Mutating an antibody Fv against a response regulator transcription factor

Target, a response regulator transcription factor from the Terrabacteria group: MSQKPDSEQGGRLDRLTSREREILECIVGGQSNKEIAATLLISEKTVKNHVSNILRKLELADRTQAAIYALKRGVAGRRLNE

Starting Fv, with each chain numbered sequentially: VH: QVQLQESGPGLVKPSETLSLTCTVSGGSISSSYVYWGWIRQPPGKGLEWIGSIIYNGDPDYNPSLKSRVTISVDTSKNQFSLKMNSMTAADTAVYYCARSRIIIGSRGGLILIIFLDYWGQGTLVTVSS VL: QSALTQPPSVSGAPGQRVAISCTGSSANFRSSNSLHWYQQLPRTAPKLLIYGNSKRPSGVPDRFSGSQSGTSASLVITGLQPEDEADYFCQSYDISNFITVFGTGTKVTVL

This is the structural model for those sequences.
Amino acid sequence: MSQKPDSEQGGRLDRLTSREREILECIVGGQSNKEIAATLLISEKTVKNHVSNILRKLELADRTQAAIYALKRGVAGRRLNE
Amino acid sequence: QVQLQESGPGLVKPSETLSLTCTVSGGSISSSYVYWGWIRQPPGKGLEWIGSIIYNGDPDYNPSLKSRVTISVDTSKNQFSLKMNSMTAADTAVYYCARSRIIIGSRGGLILIIFLDYWGQGTLVTVSS
Amino acid sequence: QSALTQPPSVSGAPGQRVAISCTGSSANFRSSNSLHWYQQLPRTAPKLLIYGNSKRPSGVPDRFSGSQSGTSASLVITGLQPEDEADYFCQSYDISNFITVFGTGTKVTVL
């Protein structure tokens, strides 16, 4: 399996666990941490921990960068109430 | 309050490279939820977006200019820069740097509300032999 | 695409109402898009006037208002003042292509 450049298909998204991907989909869907916690039936603190891990694995500084990074790579958003 | 100031040469010869710097004060270039952008305005004409960059190096460019434009950030100096190659008389314009504010919301999907809340005073760049 | 369309000029007497339209392609005016407006006084930089279709930043008088419907947005100036003589630009963001798009600009003349 060759390592693809970040600007190509997937990039660093392959580093995410299935739960982290689920959280990222909620972020792309425009949900706040409180809304994600409600959507996934977990604590807001747990959401914050997952977001921190996502940012570290994607090598990004903040939630906006994560949303844009994911959107440019075709991640579909999970909107509130889905 | 955030302030932006352009600096660089006012005169560039045809075929040469324009190099401009924007110095950010009253705030950090590494702030979350902002883009740093370049816009130009030919004399008597409208505004043209050149490109924008997130502080850690993920730029977006106007497709019509992309082949000759590079935008970069120097966080240690709290600055971002524009280079534009192969300048011609058509590139004569006032060049502005600006901060874009980003608001993330949802209404049936992701909404990125992006507007330019702080502008530099602008610098005229003339391309002439 | 590369620009949103605005009338080149509008005029009004002091105290009157003027309106500036901003129209674009259907892609630029999906219900999720927001329009923003800038005022550019003579020989100065543009200044944010309206964001998110209708929101005024601090310091912008309430005689400036914005709205959006369908593939059109509008900036309205009521109680027109001499200092409102300026160029006005609309702006949107094309999320599909990650680009900022400005309108063609409108000169407001106060008679």

Every structure and effect described here is computed, not measured.

1. Problem: The starting Fv is the first parent sequence. What happens when heavy Ile54 in CDR-H2 is mutated to Phe? Solution: Predicted binding is improved. Ile54 packs against target Gln65, while Phe54 also reaches Ile68 on the same helix. The pose shifts and heavy Tyr35 loses its packing on Ile68, so the broad ring probably takes over covering this hydrophobic side chain. Phe54 enters the parent sequence.

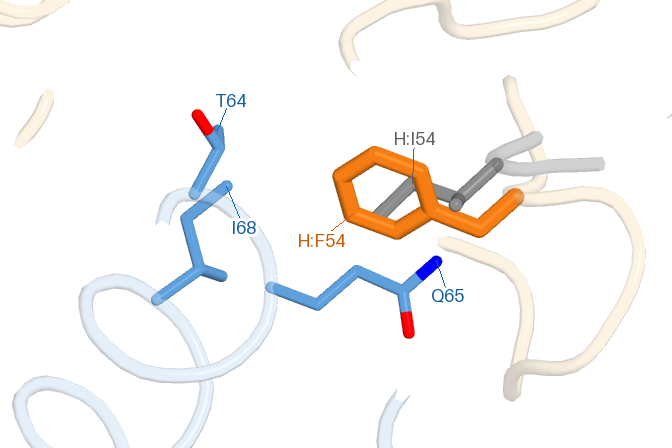
Heavy Ile54 to Phe beside target Thr64, Gln65 and Ile68, with the old side chain gray, the new one orange and the target's residues blue. Dashes in these pictures mark polar contacts in a single prediction; the text counts only contacts that most of the models share.

2. Problem: What follows from combining heavy Asp60 to His, Ile102 to Asn, Gly109 to Glu and Leu110 to Phe? Solution: Predicted affinity falls sharply, and the Fv cannot be placed reliably on the target. In the parent sequence, Asp60 forms a salt bridge with target Lys72, Ile102 rests on Thr64, Leu110 lies against Val28, Gly30 and Leu71, and Gly109 only grazes the surface. Disturbing several contacts together may be too much, but no single mutation can be blamed. All four are discarded.

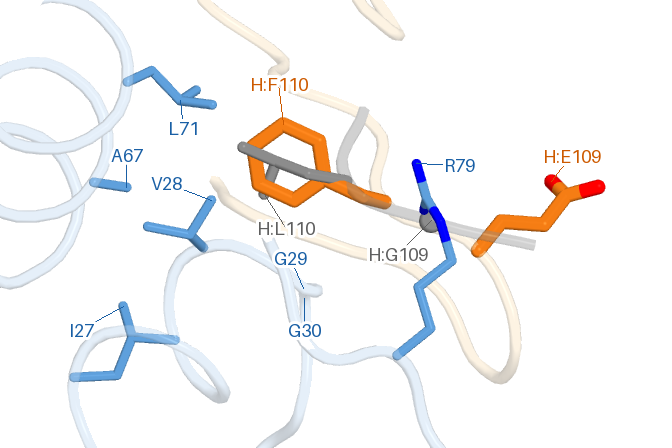
Heavy Leu110 to Phe and Gly109 to Glu near target residues including Val28, Gly30, Leu71 and Arg79.

3. Problem: Does heavy Leu112 to Ile, in CDR-H3, make a difference? Solution: Predicted binding is essentially unchanged. Leu112 packs against target Ile68, whereas its isomer only brushes Ile68 and Leu71. Close packing here seems to matter little, perhaps because heavy Phe54 also covers Ile68. The parent sequence keeps Leu112.

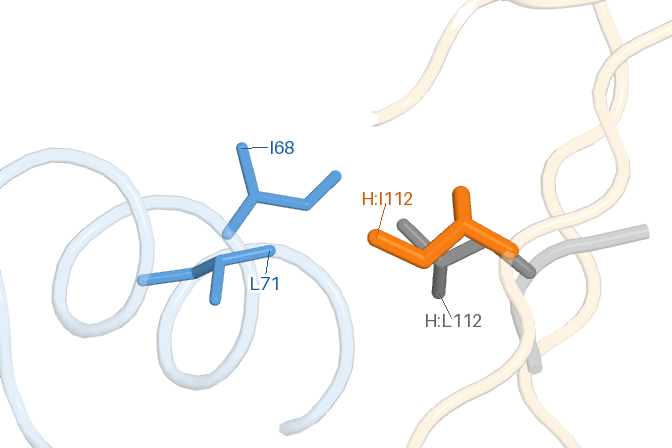
Heavy Leu112 to Ile beside target Ile68 and Leu71.

4. Problem: How does the Fv respond to heavy Tyr33 to Ser in CDR-H1, with Gly105 to Ser, Leu110 to Glu and Ile111 to Tyr in CDR-H3? Solution: Predicted affinity rises. Ser33 trades the tyrosine's contacts with target Asp62 and Thr64 for a hydrogen bond to Thr64. Positions 105 and 111, previously without steady contacts, engage target Arg79 through a backbone hydrogen bond and packing, respectively. Glu110 gives up the leucine's packing and only skims Arg79. As the pose shifts, heavy Ile104 leaves Thr64 and light Ile95 leaves Leu71. The new contacts presumably outweigh these losses, though this trial cannot divide the credit. All four mutations are carried forward.

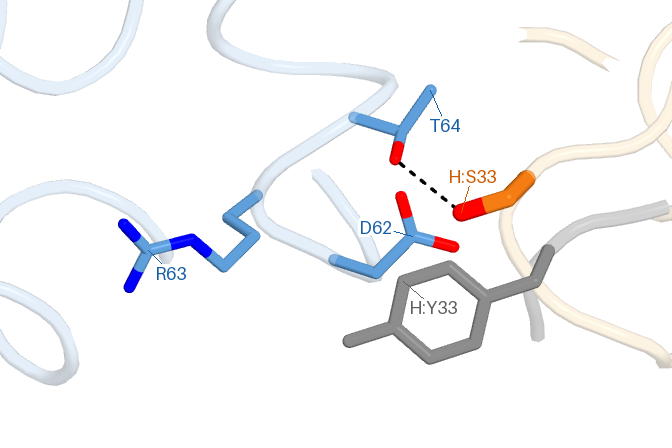
Heavy Tyr33 to Ser beside target Asp62, Arg63 and Thr64.

5. Problem: What do heavy Ser30 to Lys and Gly109 to Val do together? Solution: Predicted binding is greatly improved. Neither position touches the target steadily, before or after, so direct contacts do not explain the result. Elsewhere, heavy Ser33 gains a backbone hydrogen bond to target Asp62. An indirect effect on loop shape is plausible, since valine restricts a backbone far more than glycine does. Both mutations join the parent sequence.

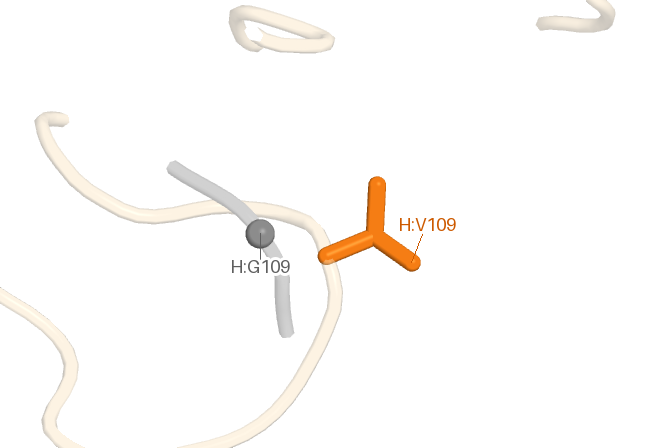
Heavy Gly109 to Val, with the old binder laid onto the new pose and no target residue near enough to draw.

6. Problem: What is the effect of light Ile95 to Thr, in CDR-L3? Solution: Predicted binding is reduced. Neither side chain makes a lasting contact with the target in this pose, so the contacts offer no explanation. Ile95 stays.

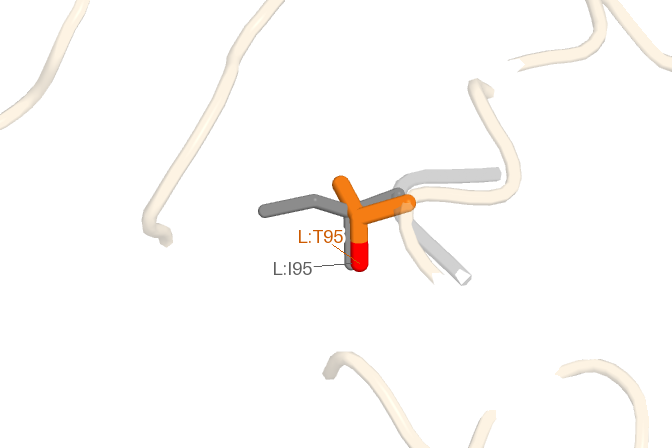
Light Ile95 to Thr, with no target residue near enough to draw.

7. Problem: How does heavy Phe54 to Trp fare alongside heavy Ile104 to Asn? Solution: Predicted affinity falls. Trp54 keeps target Gln65 and Ile68 and adds Thr64, while Asn104 exchanges packing on Gly30 for a hydrogen bond to Thr64. Heavy Glu110 gains packing on Leu71, but heavy Ser33 stops packing on Thr64. The newcomers may crowd that threonine, although their effects cannot be separated. Neither is kept.

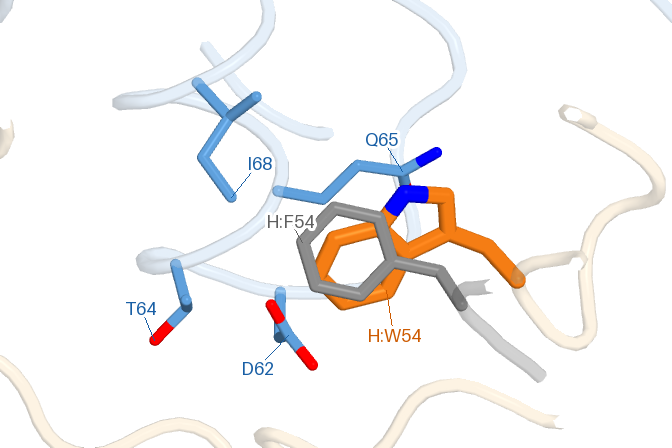
Heavy Phe54 to Trp beside target Asp62, Thr64, Gln65 and Ile68.

8. Problem: What comes of heavy Gly108 to Asp, in CDR-H3? Solution: Predicted binding is reduced. Both residues make a backbone hydrogen bond to target Arg79, and the acid forms no salt bridge with it. The contacts leave the loss unexplained, though the loop may need glycine's flexibility here. Gly108 remains.

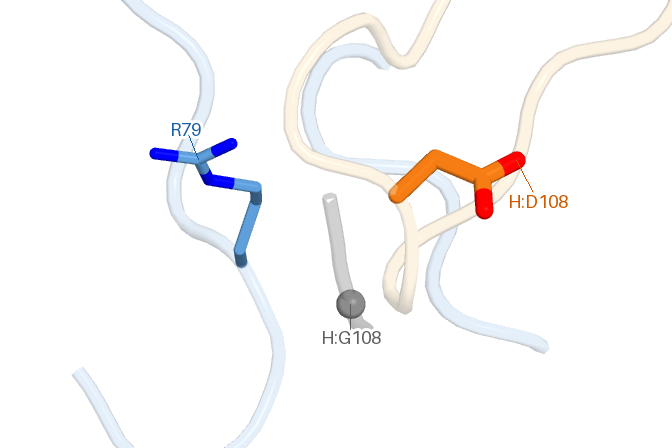
Heavy Gly108 to Asp beside target Arg79.

9. Problem: What if the neighboring heavy Arg107 is mutated to Tyr? Solution: Predicted affinity falls. The backbone hydrogen bond to target Arg79 survives, but the packing on Leu80 disappears. New hydrogen bonds from heavy Ser106 to Arg79 and from heavy Tyr111 to the backbone of target Gly77 do not compensate. Arginine's long, flexible side chain probably suits Leu80 better, and it is retained.

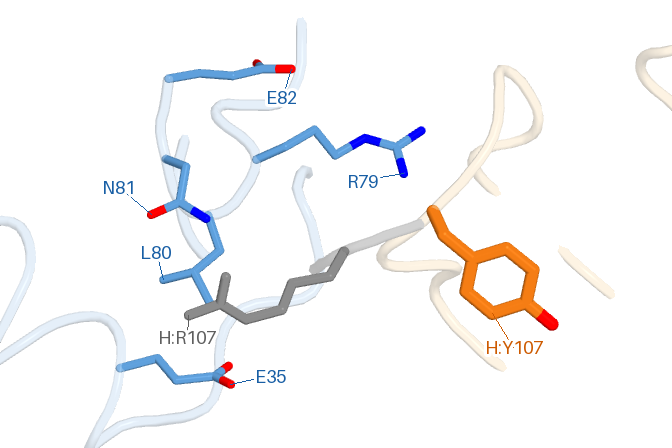
Heavy Arg107 to Tyr near target Glu35, Arg79, Leu80, Asn81 and Glu82.

10. Problem: What results from heavy Ser33 to Tyr, Phe54 to Ile, Ser105 to Val and Tyr111 to Ile? Solution: Predicted binding is greatly reduced. Tyr33 lacks the serine's hydrogen bonds to target Asp62 and Thr64, Ile54 misses Ile68, and Val105 loses the backbone bond to Arg79. In the parent sequence, Tyr111 hydrogen bonds to the target Val28 backbone and packs against Val28, Gly29, Leu71 and Arg79, and Ile111 does none of this. The pose shifts, also detaching heavy Tyr55 from Ala61, Asn56 from Gln65 and Leu112 from Ile68. The loss appears spread across the interface, and the set is dropped.

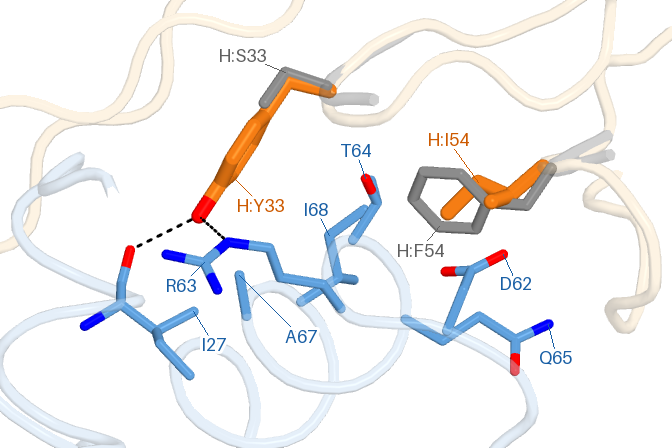
Heavy Ser33 to Tyr and Phe54 to Ile near target Asp62, Thr64, Gln65 and Ile68, with the old binder laid onto the new pose.

11. Problem: What does heavy Ser33 to Tyr do alone? Solution: Predicted affinity falls steeply. Tyr33 still packs against target Thr64, but the hydrogen bond to Thr64 and the backbone bond to Asp62 are both gone. In this pose, the ring is probably too bulky to allow the close approach they require. Ser33 stays.

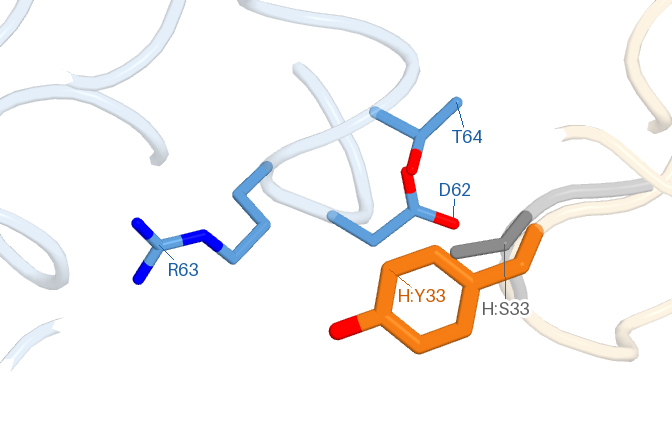
Heavy Ser33 to Tyr beside target Asp62, Arg63 and Thr64.

12. Problem: How do heavy Ser33 to Asn, Tyr35 to Gln, Phe54 to Tyr and Asp60 to Asn act together? Solution: Predicted binding is much reduced. Asn33 preserves the serine's contacts. However, Tyr54 holds only target Gln65, Gln35 loses a faint touch on Ile68, and heavy Leu112 also leaves Ile68. Asn60 replaces the salt bridge to Lys72 with a neutral hydrogen bond. Uncovering Ile68 and losing the charge pair are likely causes, though neither is isolated. The parent sequence stands.

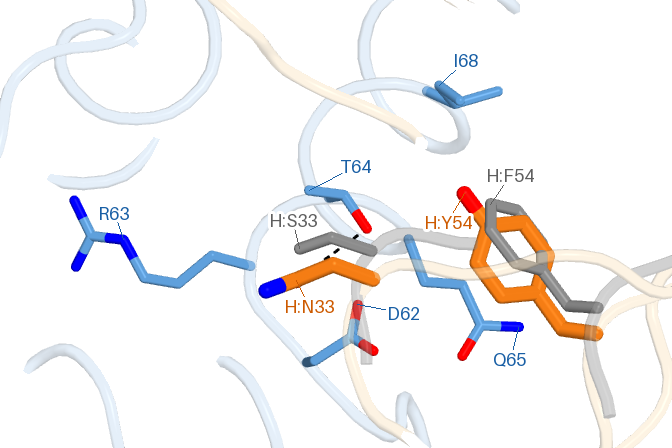
Heavy Ser33 to Asn and Phe54 to Tyr near target Asp62, Thr64, Gln65 and Ile68.

13. Problem: What is the outcome of heavy Ser33 to Gly with heavy Arg107 to Ser? Solution: Predicted affinity falls. The backbone hydrogen bonds to target Asp62 and Arg79 persist, but Gly33 loses both its hydrogen bond and its packing with Thr64, and Ser107 no longer packs on Leu80. Either loss could be responsible, and neither mutation is adopted.

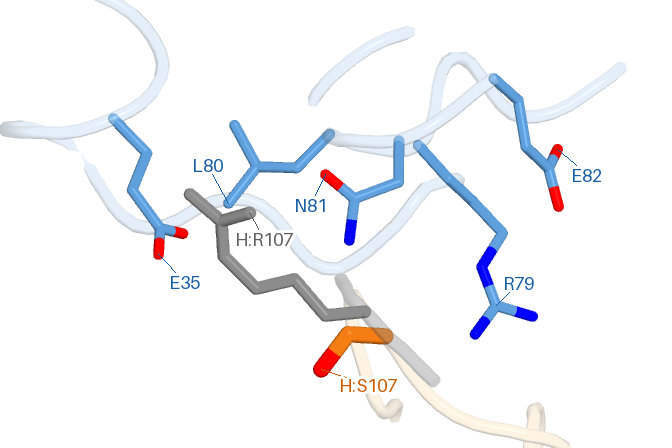
Heavy Arg107 to Ser near target Glu35, Arg79, Leu80, Asn81 and Glu82.

14. Problem: Does heavy Ile104 to Leu, in CDR-H3, change anything? Solution: Predicted binding is reduced. Ile104 lies against target Gly30, while Leu104 packs on Thr64 and Ala67, and the pose shifts. Asn104 also left Gly30 for Thr64 in trial 7, which suggests that this pose favors the Gly30 contact. Ile104 is kept.

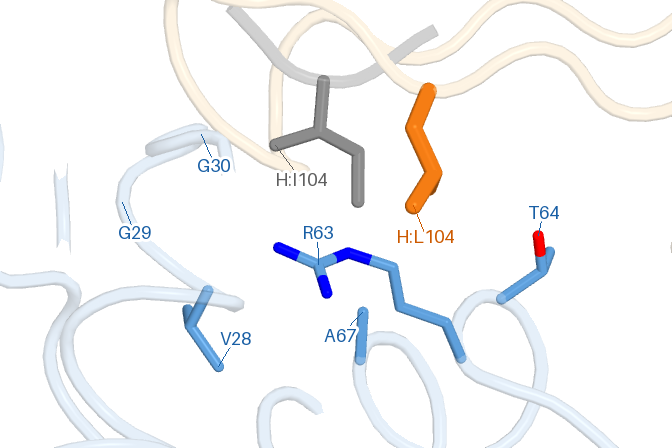
Heavy Ile104 to Leu near target residues including Gly30, Thr64 and Ala67.

15. Problem: What happens with heavy Asn56 to Gly in CDR-H2 and light Leu35 to Ile in CDR-L1? Solution: Predicted affinity falls. Gly56 has no side chain to keep the hydrogen bond to target Gln65, and heavy Ser33 loses its packing on Thr64. Light position 35 has no steady target contact either way, so the heavy mutation is the likelier cause, though it is not tested alone. Both are discarded.

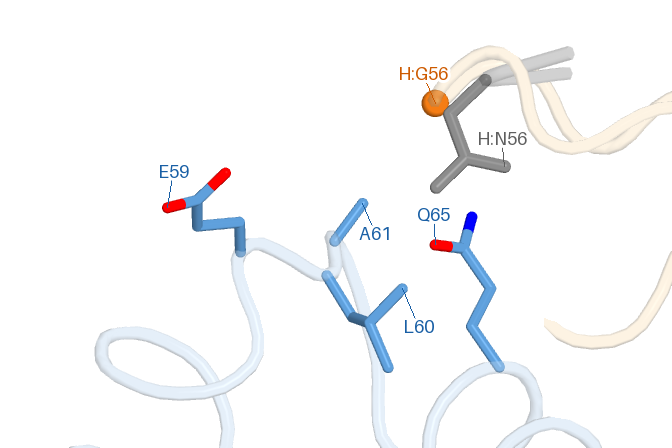
Heavy Asn56 to Gly near target Glu59, Leu60, Ala61 and Gln65.

The best design is the parent sequence established in trial 5, with predicted binding greatly improved over the start and a confidently modelled interface. It carries heavy Ser30 to Lys, Tyr33 to Ser, Ile54 to Phe, Gly105 to Ser, Gly109 to Val, Leu110 to Glu and Ile111 to Tyr.

Final sequence: VH: QVQLQESGPGLVKPSETLSLTCTVSGGSIKSSSVYWGWIRQPPGKGLEWIGSIFYNGDPDYNPSLKSRVTISVDTSKNQFSLKMNSMTAADTAVYYCARSRIIISSRGVEYLIIFLDYWGQGTLVTVSS VL: QSALTQPPSVSGAPGQRVAISCTGSSANFRSSNSLHWYQQLPRTAPKLLIYGNSKRPSGVPDRFSGSQSGTSASLVITGLQPEDEADYFCQSYDISNFITVFGTGTKVTVL

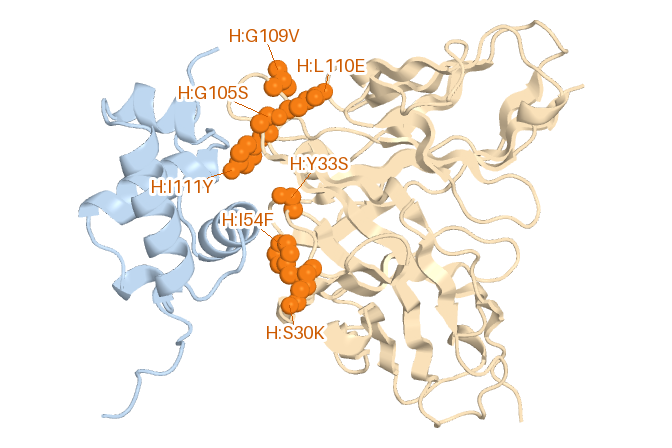
The whole final complex, with the target pale blue, the binder pale orange and the side chains that differ from the start as orange spheres.

Along the target's Asp62 to Lys72 stretch, the predictions favor a small hydrogen-bonding residue at heavy 33 for Asp62 and Thr64, phenylalanine at heavy 54 for Gln65 and Ile68, an amide at heavy 56 for Gln65, and an acid at heavy 60 for Lys72. Heavy Ile102 on Thr64 and light Phe98 on Leu71 and Lys72 add hydrophobic packing.

In CDR-H3, they favor backbone hydrogen bonds to target Arg79, with Ile104 against Gly30, Arg107 against Leu80, glycine at 108, and an aromatic Tyr111 spanning Val28, Gly29, Leu71 and Arg79. Heavy Ser106 also hydrogen bonds to target Glu35 and Leu80. Heavy Lys30 with Val109, and light Ile95, are favored without steady contacts. Several of these preferences rest only on combined mutations. The predictions argue against tyrosine at heavy 33, and against mutations that uncover Ile68, remove the charge facing Lys72, or pull CDR-H3 side chains away from Gly30 and Leu80.